Student: How does a nanobody grip a mostly greasy patch, rich in phenylalanine and leucine, with few polar groups to hold?

Our target is a DUF192 domain-containing protein from Acetoanaerobium: MKLQNSKGKIIIDDLEIYDTFLKRLKGLMFKNEIPNSYAVLITPCSSIHTFFMKFEIGVIYLDKDNTVVKFTSSMKPFRLGPFVKQASKVIEYDSKKTTIELKKGDKLYLI

The starting nanobody is: EVQLVESGGGLVQAGGSLRLSCVASGISLDFSVNAWYRQPPGNERDWVATIIDKNISSADSVKGRFTVSRDNAKNTLYLQMNSLEPEDTATYYCWDNQSQIWGQGTLVTVSS

The predicted pose of the binder on its target:
Amino acid sequence: MKLQNSKGKIIIDDLEIYDTFLKRLKGLMFKNEIPNSYAVLITPCSSIHTFFMKFEIGVIYLDKDNTVVKFTSSMKPFRLGPFVKQASKVIEYDSKKTTIELKKGDKLYLI
Amino acid sequence: EVQLVESGGGLVQAGGSLRLSCVASGISLDFSVNAWYRQPPGNERDWVATIIDKNISSADSVKGRFTVSRDNAKNTLYLQMNSLEPEDTATYYCWDNQSQIWGQGTLVTVSS
Repeated sequence: MKLQNSKGKIIIDDLEIYDTFLKRLKGLMFKNEIPNSYAVLITPCSSIHTFFMKFEIGVIYLDKDNTVVKFTSSMKPFRLGPFVKQASKVIEYDSKKTTIELKKGDKLYLI
Repeated sequence: EVQLVESGGGLVQAGGSLRLSCVASGISLDFSVNAWYRQPPGNERDWVATIIDKNISSADSVKGRFTVSRDNAKNTLYLQMNSLEPEDTATYYCWDNQSQIWGQGTLVTVSS
């Protein structure tokens, strides 16, 4: 799948859905790297951590309508993220390989 | 109801050792990510150590001195603290990723 902004720009070319118990629990832990323009969408999800991560991630918090409710452009390994009450999904990508600029209220599309 | 209950804190002299326990009820710690945090007086909570399965990691300030472990049969997370220093004085909290729950904390005071 791809992630598209409201202006029609593809901001992630390869989006993988993590919706099973083990995939949601493990996320990207222990992975040495992920590609440029690759992300995982974790659903349901309202909070994340970066324990056992090997690279910095950007974190996009989405509500049920895929509207951005919080955006963290870079988060270091071994950190706790906030609990985001309005979020039902979270997208994680490598913040050093992929540059994304978003603000609260932006609408995103999975295509 | 999910609960985490820490115990084993107390007053200890510098150079001493303590083992903290965190007993979980209402949820199994198996397969989960668990962590210890500490809050020094008047300060923010700081990460201490984290465990998932056989993988452990700890903060640089406690490496070689503190060891996290888990006994799944007893549903208990442990923190073995050795070579304690006055700077280790804090309230120690356990955390569970699956439930997103913190314990109430156990106080450790290290005197010189």

Tutor: Largely by matching shapes and burying nonpolar surface. Every structure and binding change here is computed, not measured. Numbering runs sequentially along each chain, without an antibody scheme.

Student: Does the binder with p.Asn55His and p.Ser99Ala bind more tightly than the start?

Tutor: Yes, it is predicted to, and becomes the running best. In CDR2, His55 meets target Phe30 and Phe52, as asparagine did, while CDR3 position 99 makes no lasting contact either way. A ring may suit those aromatic neighbours, but neither change is isolated.

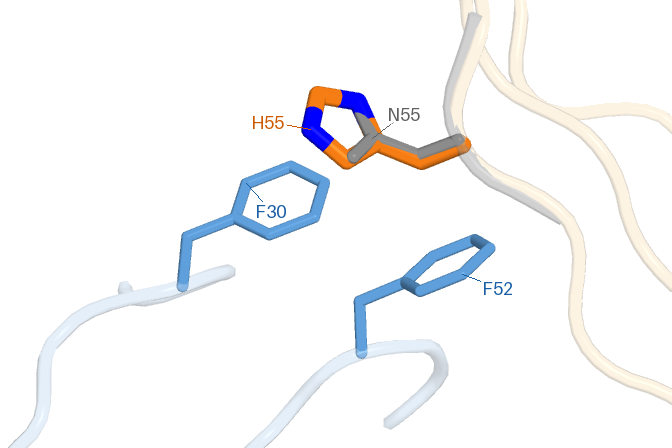
Position 55 in p.Asn55His, with the old side chain gray, the new one orange, and target Phe30 and Phe52 blue. The close-ups each come from a single predicted structure, whose polar contacts are dashed; only those that persist from model to model count as bonds in the text.

Student: True or false: p.Thr50Leu with p.Ser57Val would favor binding over the running best.

Tutor: False; predicted binding is far weaker, with no reliable placement. In CDR2, Thr50 lay against target Phe51 and Phe52, and Ser57 against target Phe52 and Phe78. Greasier replacements sound suitable, but there may be too little room.

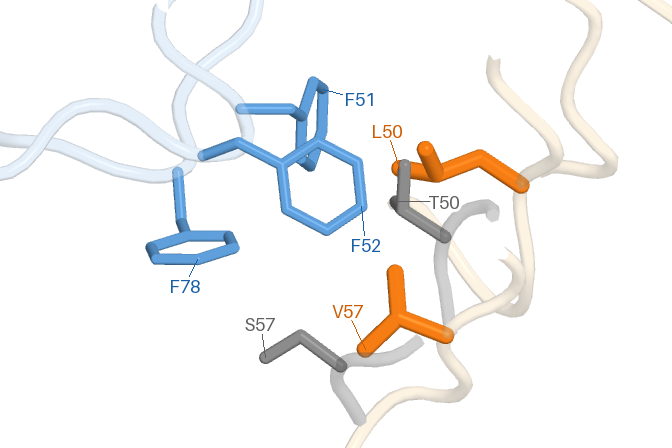
The changes p.Thr50Leu and p.Ser57Val beside target Phe51, Phe52 and Phe78.

Student: Is the effect of p.Ser57Tyr with p.Trp95Tyr positive, negative or null?

Tutor: Strongly negative in the model, which finds no convincing arrangement. Tyrosine could crowd position 57, or fail to replace the broad CDR3 tryptophan that covered target His49, Phe51 and Leu80.

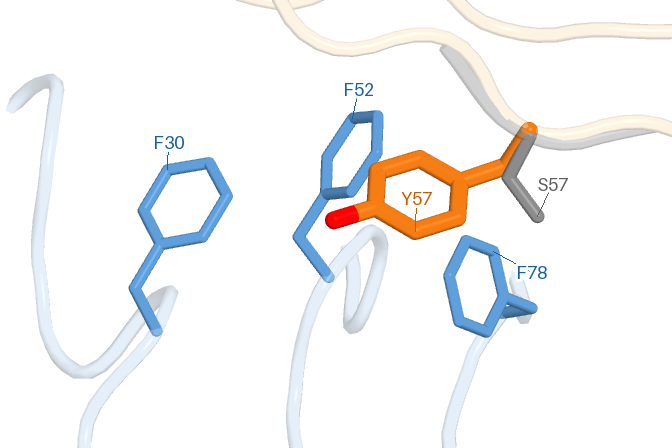
The change p.Ser57Tyr, laid onto the earlier design's pose, near target Phe30, Phe52 and Phe78.

Student: Does p.Ile51Trp with p.Ser57Ala tighten binding?

Tutor: No; it is predicted to be much weaker, and the docking is uncertain. Binder Ile51 only grazed target Phe52, so a bulky replacement might disturb CDR2 itself, though alanine's part cannot be separated here.

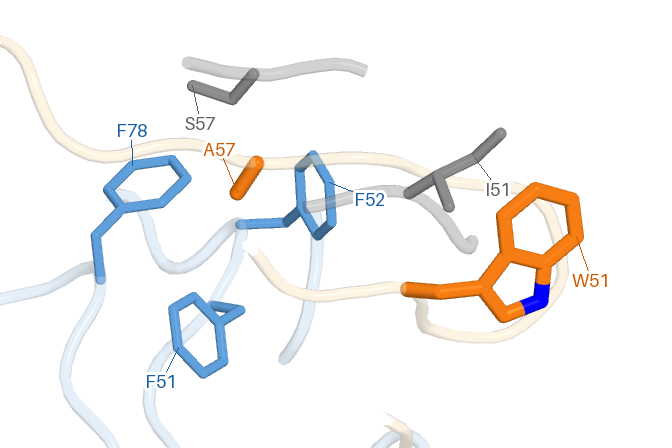
The changes p.Ile51Trp and p.Ser57Ala with target Phe51, Phe52 and Phe78.

Student: True or false: p.Phe31Asp with p.Ile51Pro would favor binding.

Tutor: False; the model strongly disfavors it and settles on no pose. Binder Phe31, in CDR1, brushed target Leu25. Aspartate brings charge toward that greasy helix, while proline may distort the CDR2 backbone.

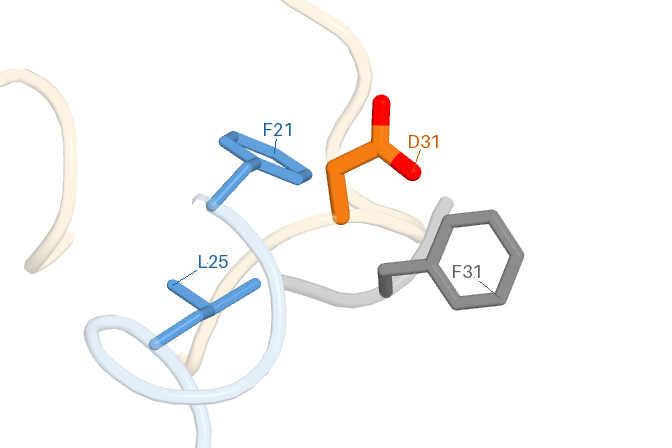
The change p.Phe31Asp, laid onto the earlier design's pose, near target Phe21 and Leu25.

Student: What is the effect of p.Ile52Tyr with p.Ile56Ala?

Tutor: Positive, by prediction, so both carry forward. Binder Tyr52 keeps isoleucine's partners, target Met29, Phe30 and Phe52, and may cover them more fully. Position 56 still only skims target Phe52, which binder Ser57 stops contacting. Either change could contribute.

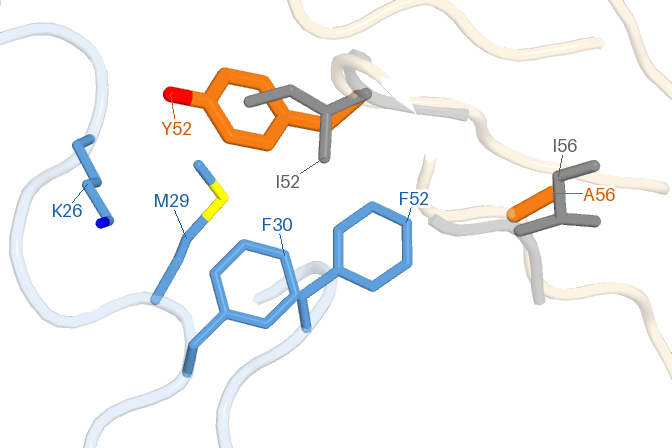
The changes p.Ile52Tyr and p.Ile56Ala with target Lys26, Met29, Phe30 and Phe52.

Student: Does p.Phe31Leu with p.Tyr52Arg bind more tightly?

Tutor: No; modelled binding is far weaker, and the pose shifts. Position 31 loses target Leu22, which it touches in the running best. Arg52 leaves the hydrophobic cluster for target Lys2 and Ile111, hydrogen-bonding to the latter's backbone. The cluster probably accommodates charge poorly.

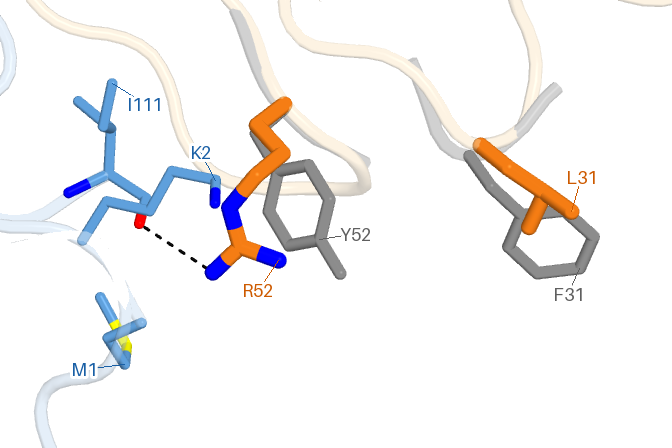
The changes p.Tyr52Arg and p.Phe31Leu, with the old binder laid onto the new pose, by target Met1, Lys2 and Ile111.

Student: True or false: p.Phe31Ile with p.Trp95Thr would favor binding.

Tutor: False; predicted binding drops sharply, leaving no trustworthy pose. Both aromatic rings go, one from target Leu22 and one from target His49, Phe51 and Leu80. Little threonine seems unlikely to fill tryptophan's space.

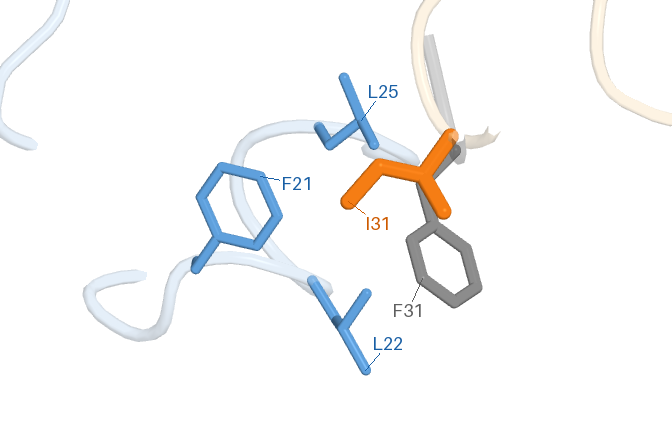
The change p.Phe31Ile beside target Phe21, Leu22 and Leu25.

Student: Is p.His55Asn with p.Gln98Arg positive, negative or null?

Tutor: Null, as computed, so the running best stays. Asn55 keeps target Phe30 and Phe52, suggesting histidine is dispensable. In CDR3, Arg98 rests on target Phe21, where glutamine only brushed Phe21 and Leu25, without evident benefit.

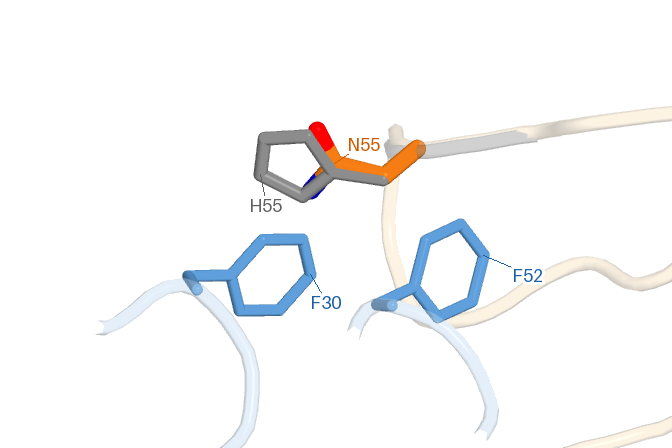
The change p.His55Asn beside target Phe30 and Phe52.

Student: Does p.Ser57Ala with p.Gln100Asn bind more tightly?

Tutor: Yes, predicted binding tightens, and both are kept. Ala57 still meets target Phe78, perhaps fitting better without a hydroxyl. In CDR3, the shorter Asn100 retains the hydrogen bond to target Ser47, and binder Gln98 now leans on target Leu25. Credit cannot be divided, but alanine's presence here points to Trp51 as the likelier problem earlier.

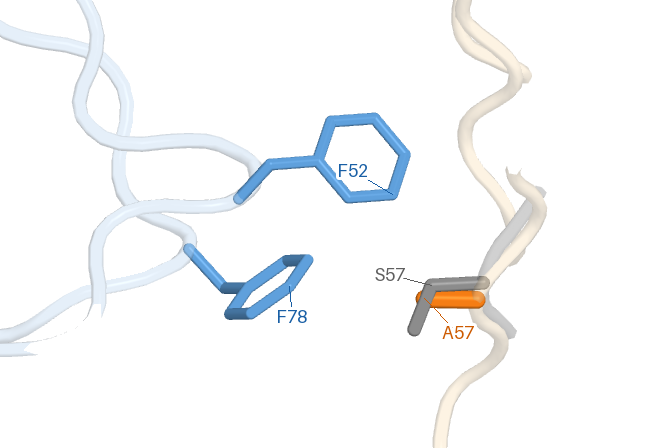
The change p.Ser57Ala near target Phe52 and Phe78.

Student: True or false: p.Asp53Lys with p.Gln98Val would favor binding.

Tutor: False; predicted binding is essentially unaffected. The CDR2 charge reversal falls where neither residue steadily touches the target. Val98 only skims target Phe21 and Leu25, so glutamine's closer contact with Leu25 seems to matter little.

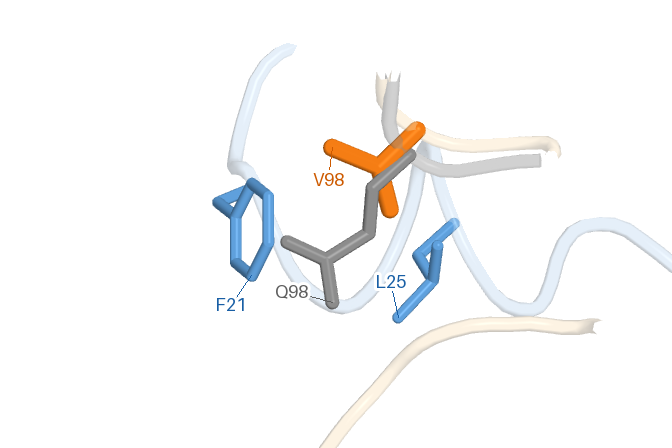
The change p.Gln98Val near target Phe21 and Leu25.

Student: What is the effect of p.Phe31His with p.Ser58Ala?

Tutor: Null in the model. His31 preserves the contact with target Leu22, perhaps because it too is a flat ring. Position 58 in CDR2 makes no lasting contact before or after.

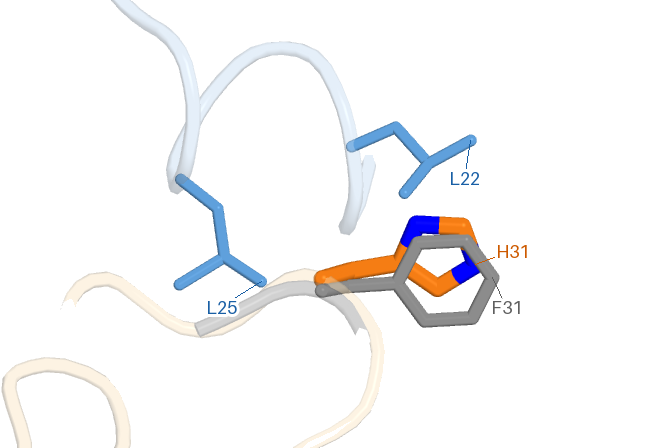
The change p.Phe31His beside target Leu22 and Leu25.

Student: Does p.Phe31His with p.His55Asn bind more tightly?

Tutor: No, predicted binding is about the same. Position 31 keeps target Leu22, and position 55 keeps target Phe30 and Phe52. Both appear to tolerate these flat, polar side chains.

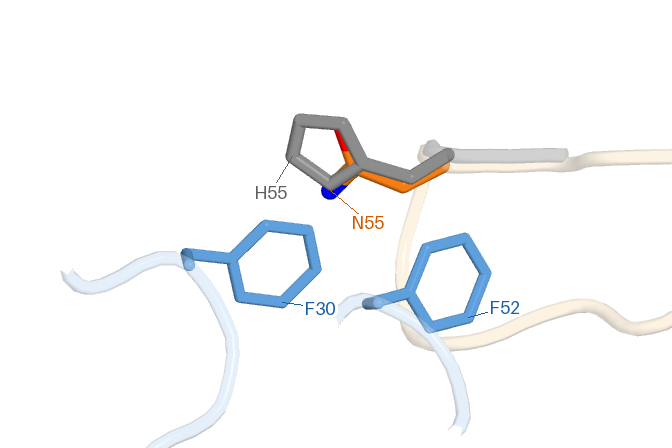
The change p.His55Asn against target Phe30 and Phe52.

Student: True or false: p.Tyr52Thr with p.Asn100Ser would favor binding.

Tutor: False; it is predicted to disfavor binding greatly. Thr52 reaches target Phe52 but loses Met29 and Phe30. Ser100 still hydrogen-bonds to target Ser47, and binder Ala57 gains target Phe52, so the missing ring is the likelier cause.

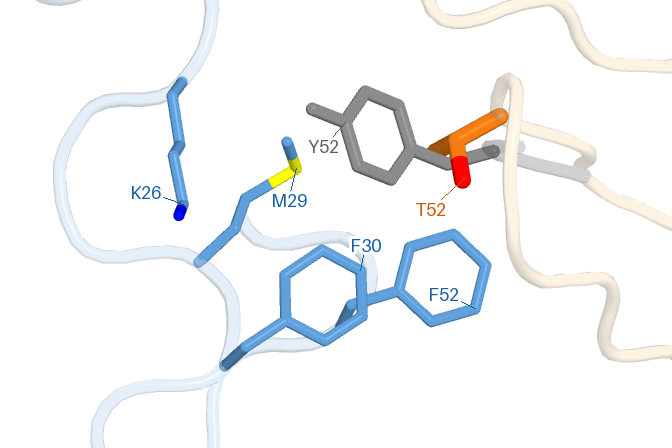
The change p.Tyr52Thr with target Lys26, Met29, Phe30 and Phe52.

Student: Is p.Tyr52Leu with p.Trp95Tyr positive, negative or null?

Tutor: Very negative, by prediction. Leu52 retains all of tyrosine's partners, but Tyr95 keeps only target Leu80, losing His49 and Phe51. CDR1 loosens too: binder Phe31, Val33 and Ala35 lose target Leu22, Met29 and Phe51 respectively. Tryptophan may help seat the whole face.

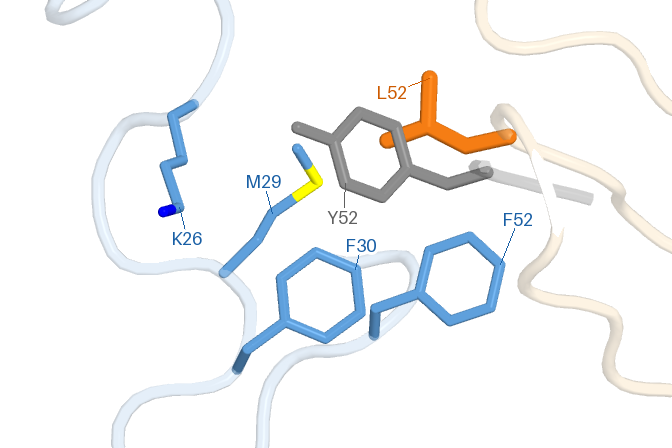
The change p.Tyr52Leu with target Lys26, Met29, Phe30 and Phe52.

Student: Does p.Tyr52Thr with p.Asn97Phe bind more tightly?

Tutor: No; computed binding is far weaker. Thr52 again loses target Met29 and Phe30. In CDR3, Phe97 presses on target Leu25 and His49, which asparagine only grazed, and binder Ala57 gains target Phe52. Yet binder Val33 and Ala35 lose target Phe51, and Asn100 loses its hydrogen bond. The new ring may wedge the surfaces apart.

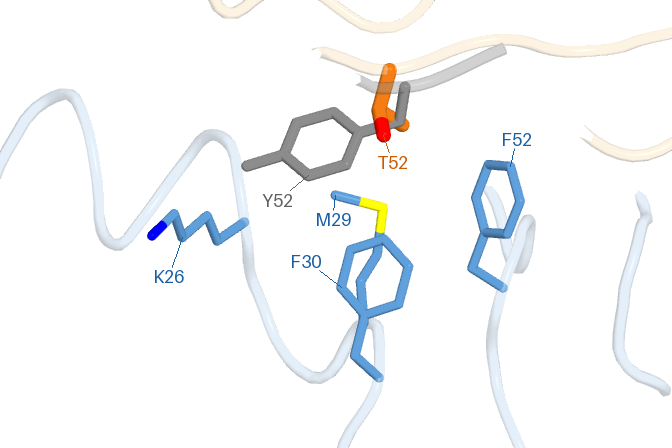
The change p.Tyr52Thr near target Lys26, Met29, Phe30 and Phe52.

Student: True or false: p.Val33Thr with p.Thr50Tyr would favor binding.

Tutor: False; predicted binding falls steeply, with no dependable placement. Binder Val33 nestled against target Met29, His49 and Phe51, where a hydroxyl may be costly to bury. Tyr50 may overfill threonine's space against target Phe51 and Phe52.

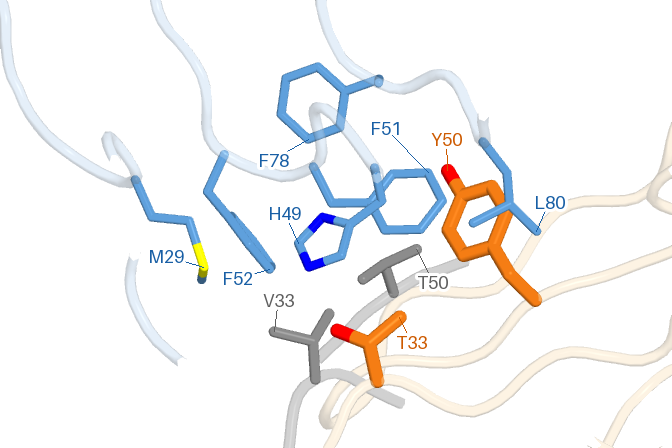
The changes p.Val33Thr and p.Thr50Tyr with target Met29, His49, Phe51, Phe52, Phe78 and Leu80.

Student: What is the effect of p.Asp30Ser with p.Asn97Ser?

Tutor: Positive in the model, and both are kept. CDR1 position 30 has no steady contact either way, and Ser97 skims target Leu25 and His49 as asparagine did. The contacts don't explain this gain.

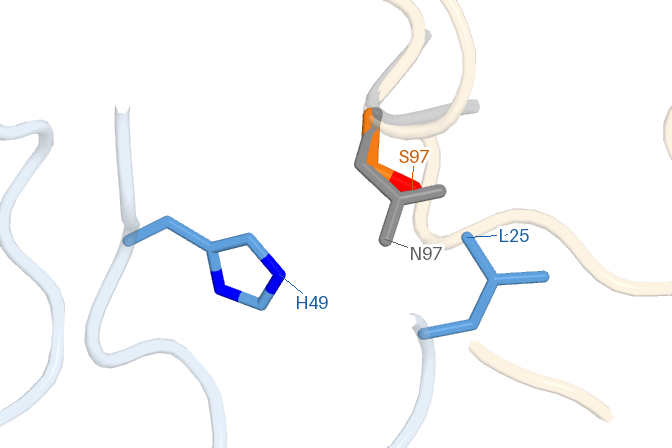
The change p.Asn97Ser near target Leu25 and His49.

Student: Which design is best overall?

Tutor: That one, carrying p.Asp30Ser, p.Ile52Tyr, p.Asn55His, p.Ile56Ala, p.Ser57Ala, p.Asn97Ser, p.Ser99Ala and p.Gln100Asn. It is predicted to bind far better than the start, with a confidently modelled interface.

Its sequence is: EVQLVESGGGLVQAGGSLRLSCVASGISLSFSVNAWYRQPPGNERDWVATIYDKHAASADSVKGRFTVSRDNAKNTLYLQMNSLEPEDTATYYCWDSQANIWGQGTLVTVSS

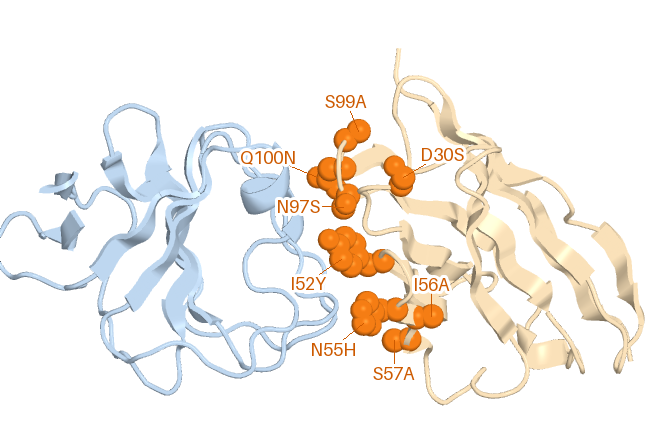
The final complex, with the target pale blue, the binder pale orange, and side chains that differ from the start as orange spheres.

Student: So what does this target want from a binder?

Tutor: The predictions favor large aromatics in particular places, with compact neighbours. Binder Trp95 covers target His49, Phe51 and Leu80, while Tyr52 covers target Met29, Phe30 and Phe52. The binder's framework Tyr37, Trp47 and Trp102, never varied, enclose target Phe51, Phe78 and Leu80. Small side chains at binder positions 33, 35, 50 and 57 complete the fit.

Elsewhere on the binder, the predictions favor a ring at 31 and a hydrogen-bonding group at 100 for target Ser47, and allow latitude at 55 and 98. They argue against shrinking 52 or 95, adding charge at 31 or 52, enlarging 50, 57 or 97, and putting tryptophan or proline at 51. Since every change came paired, each of those warnings is an inference.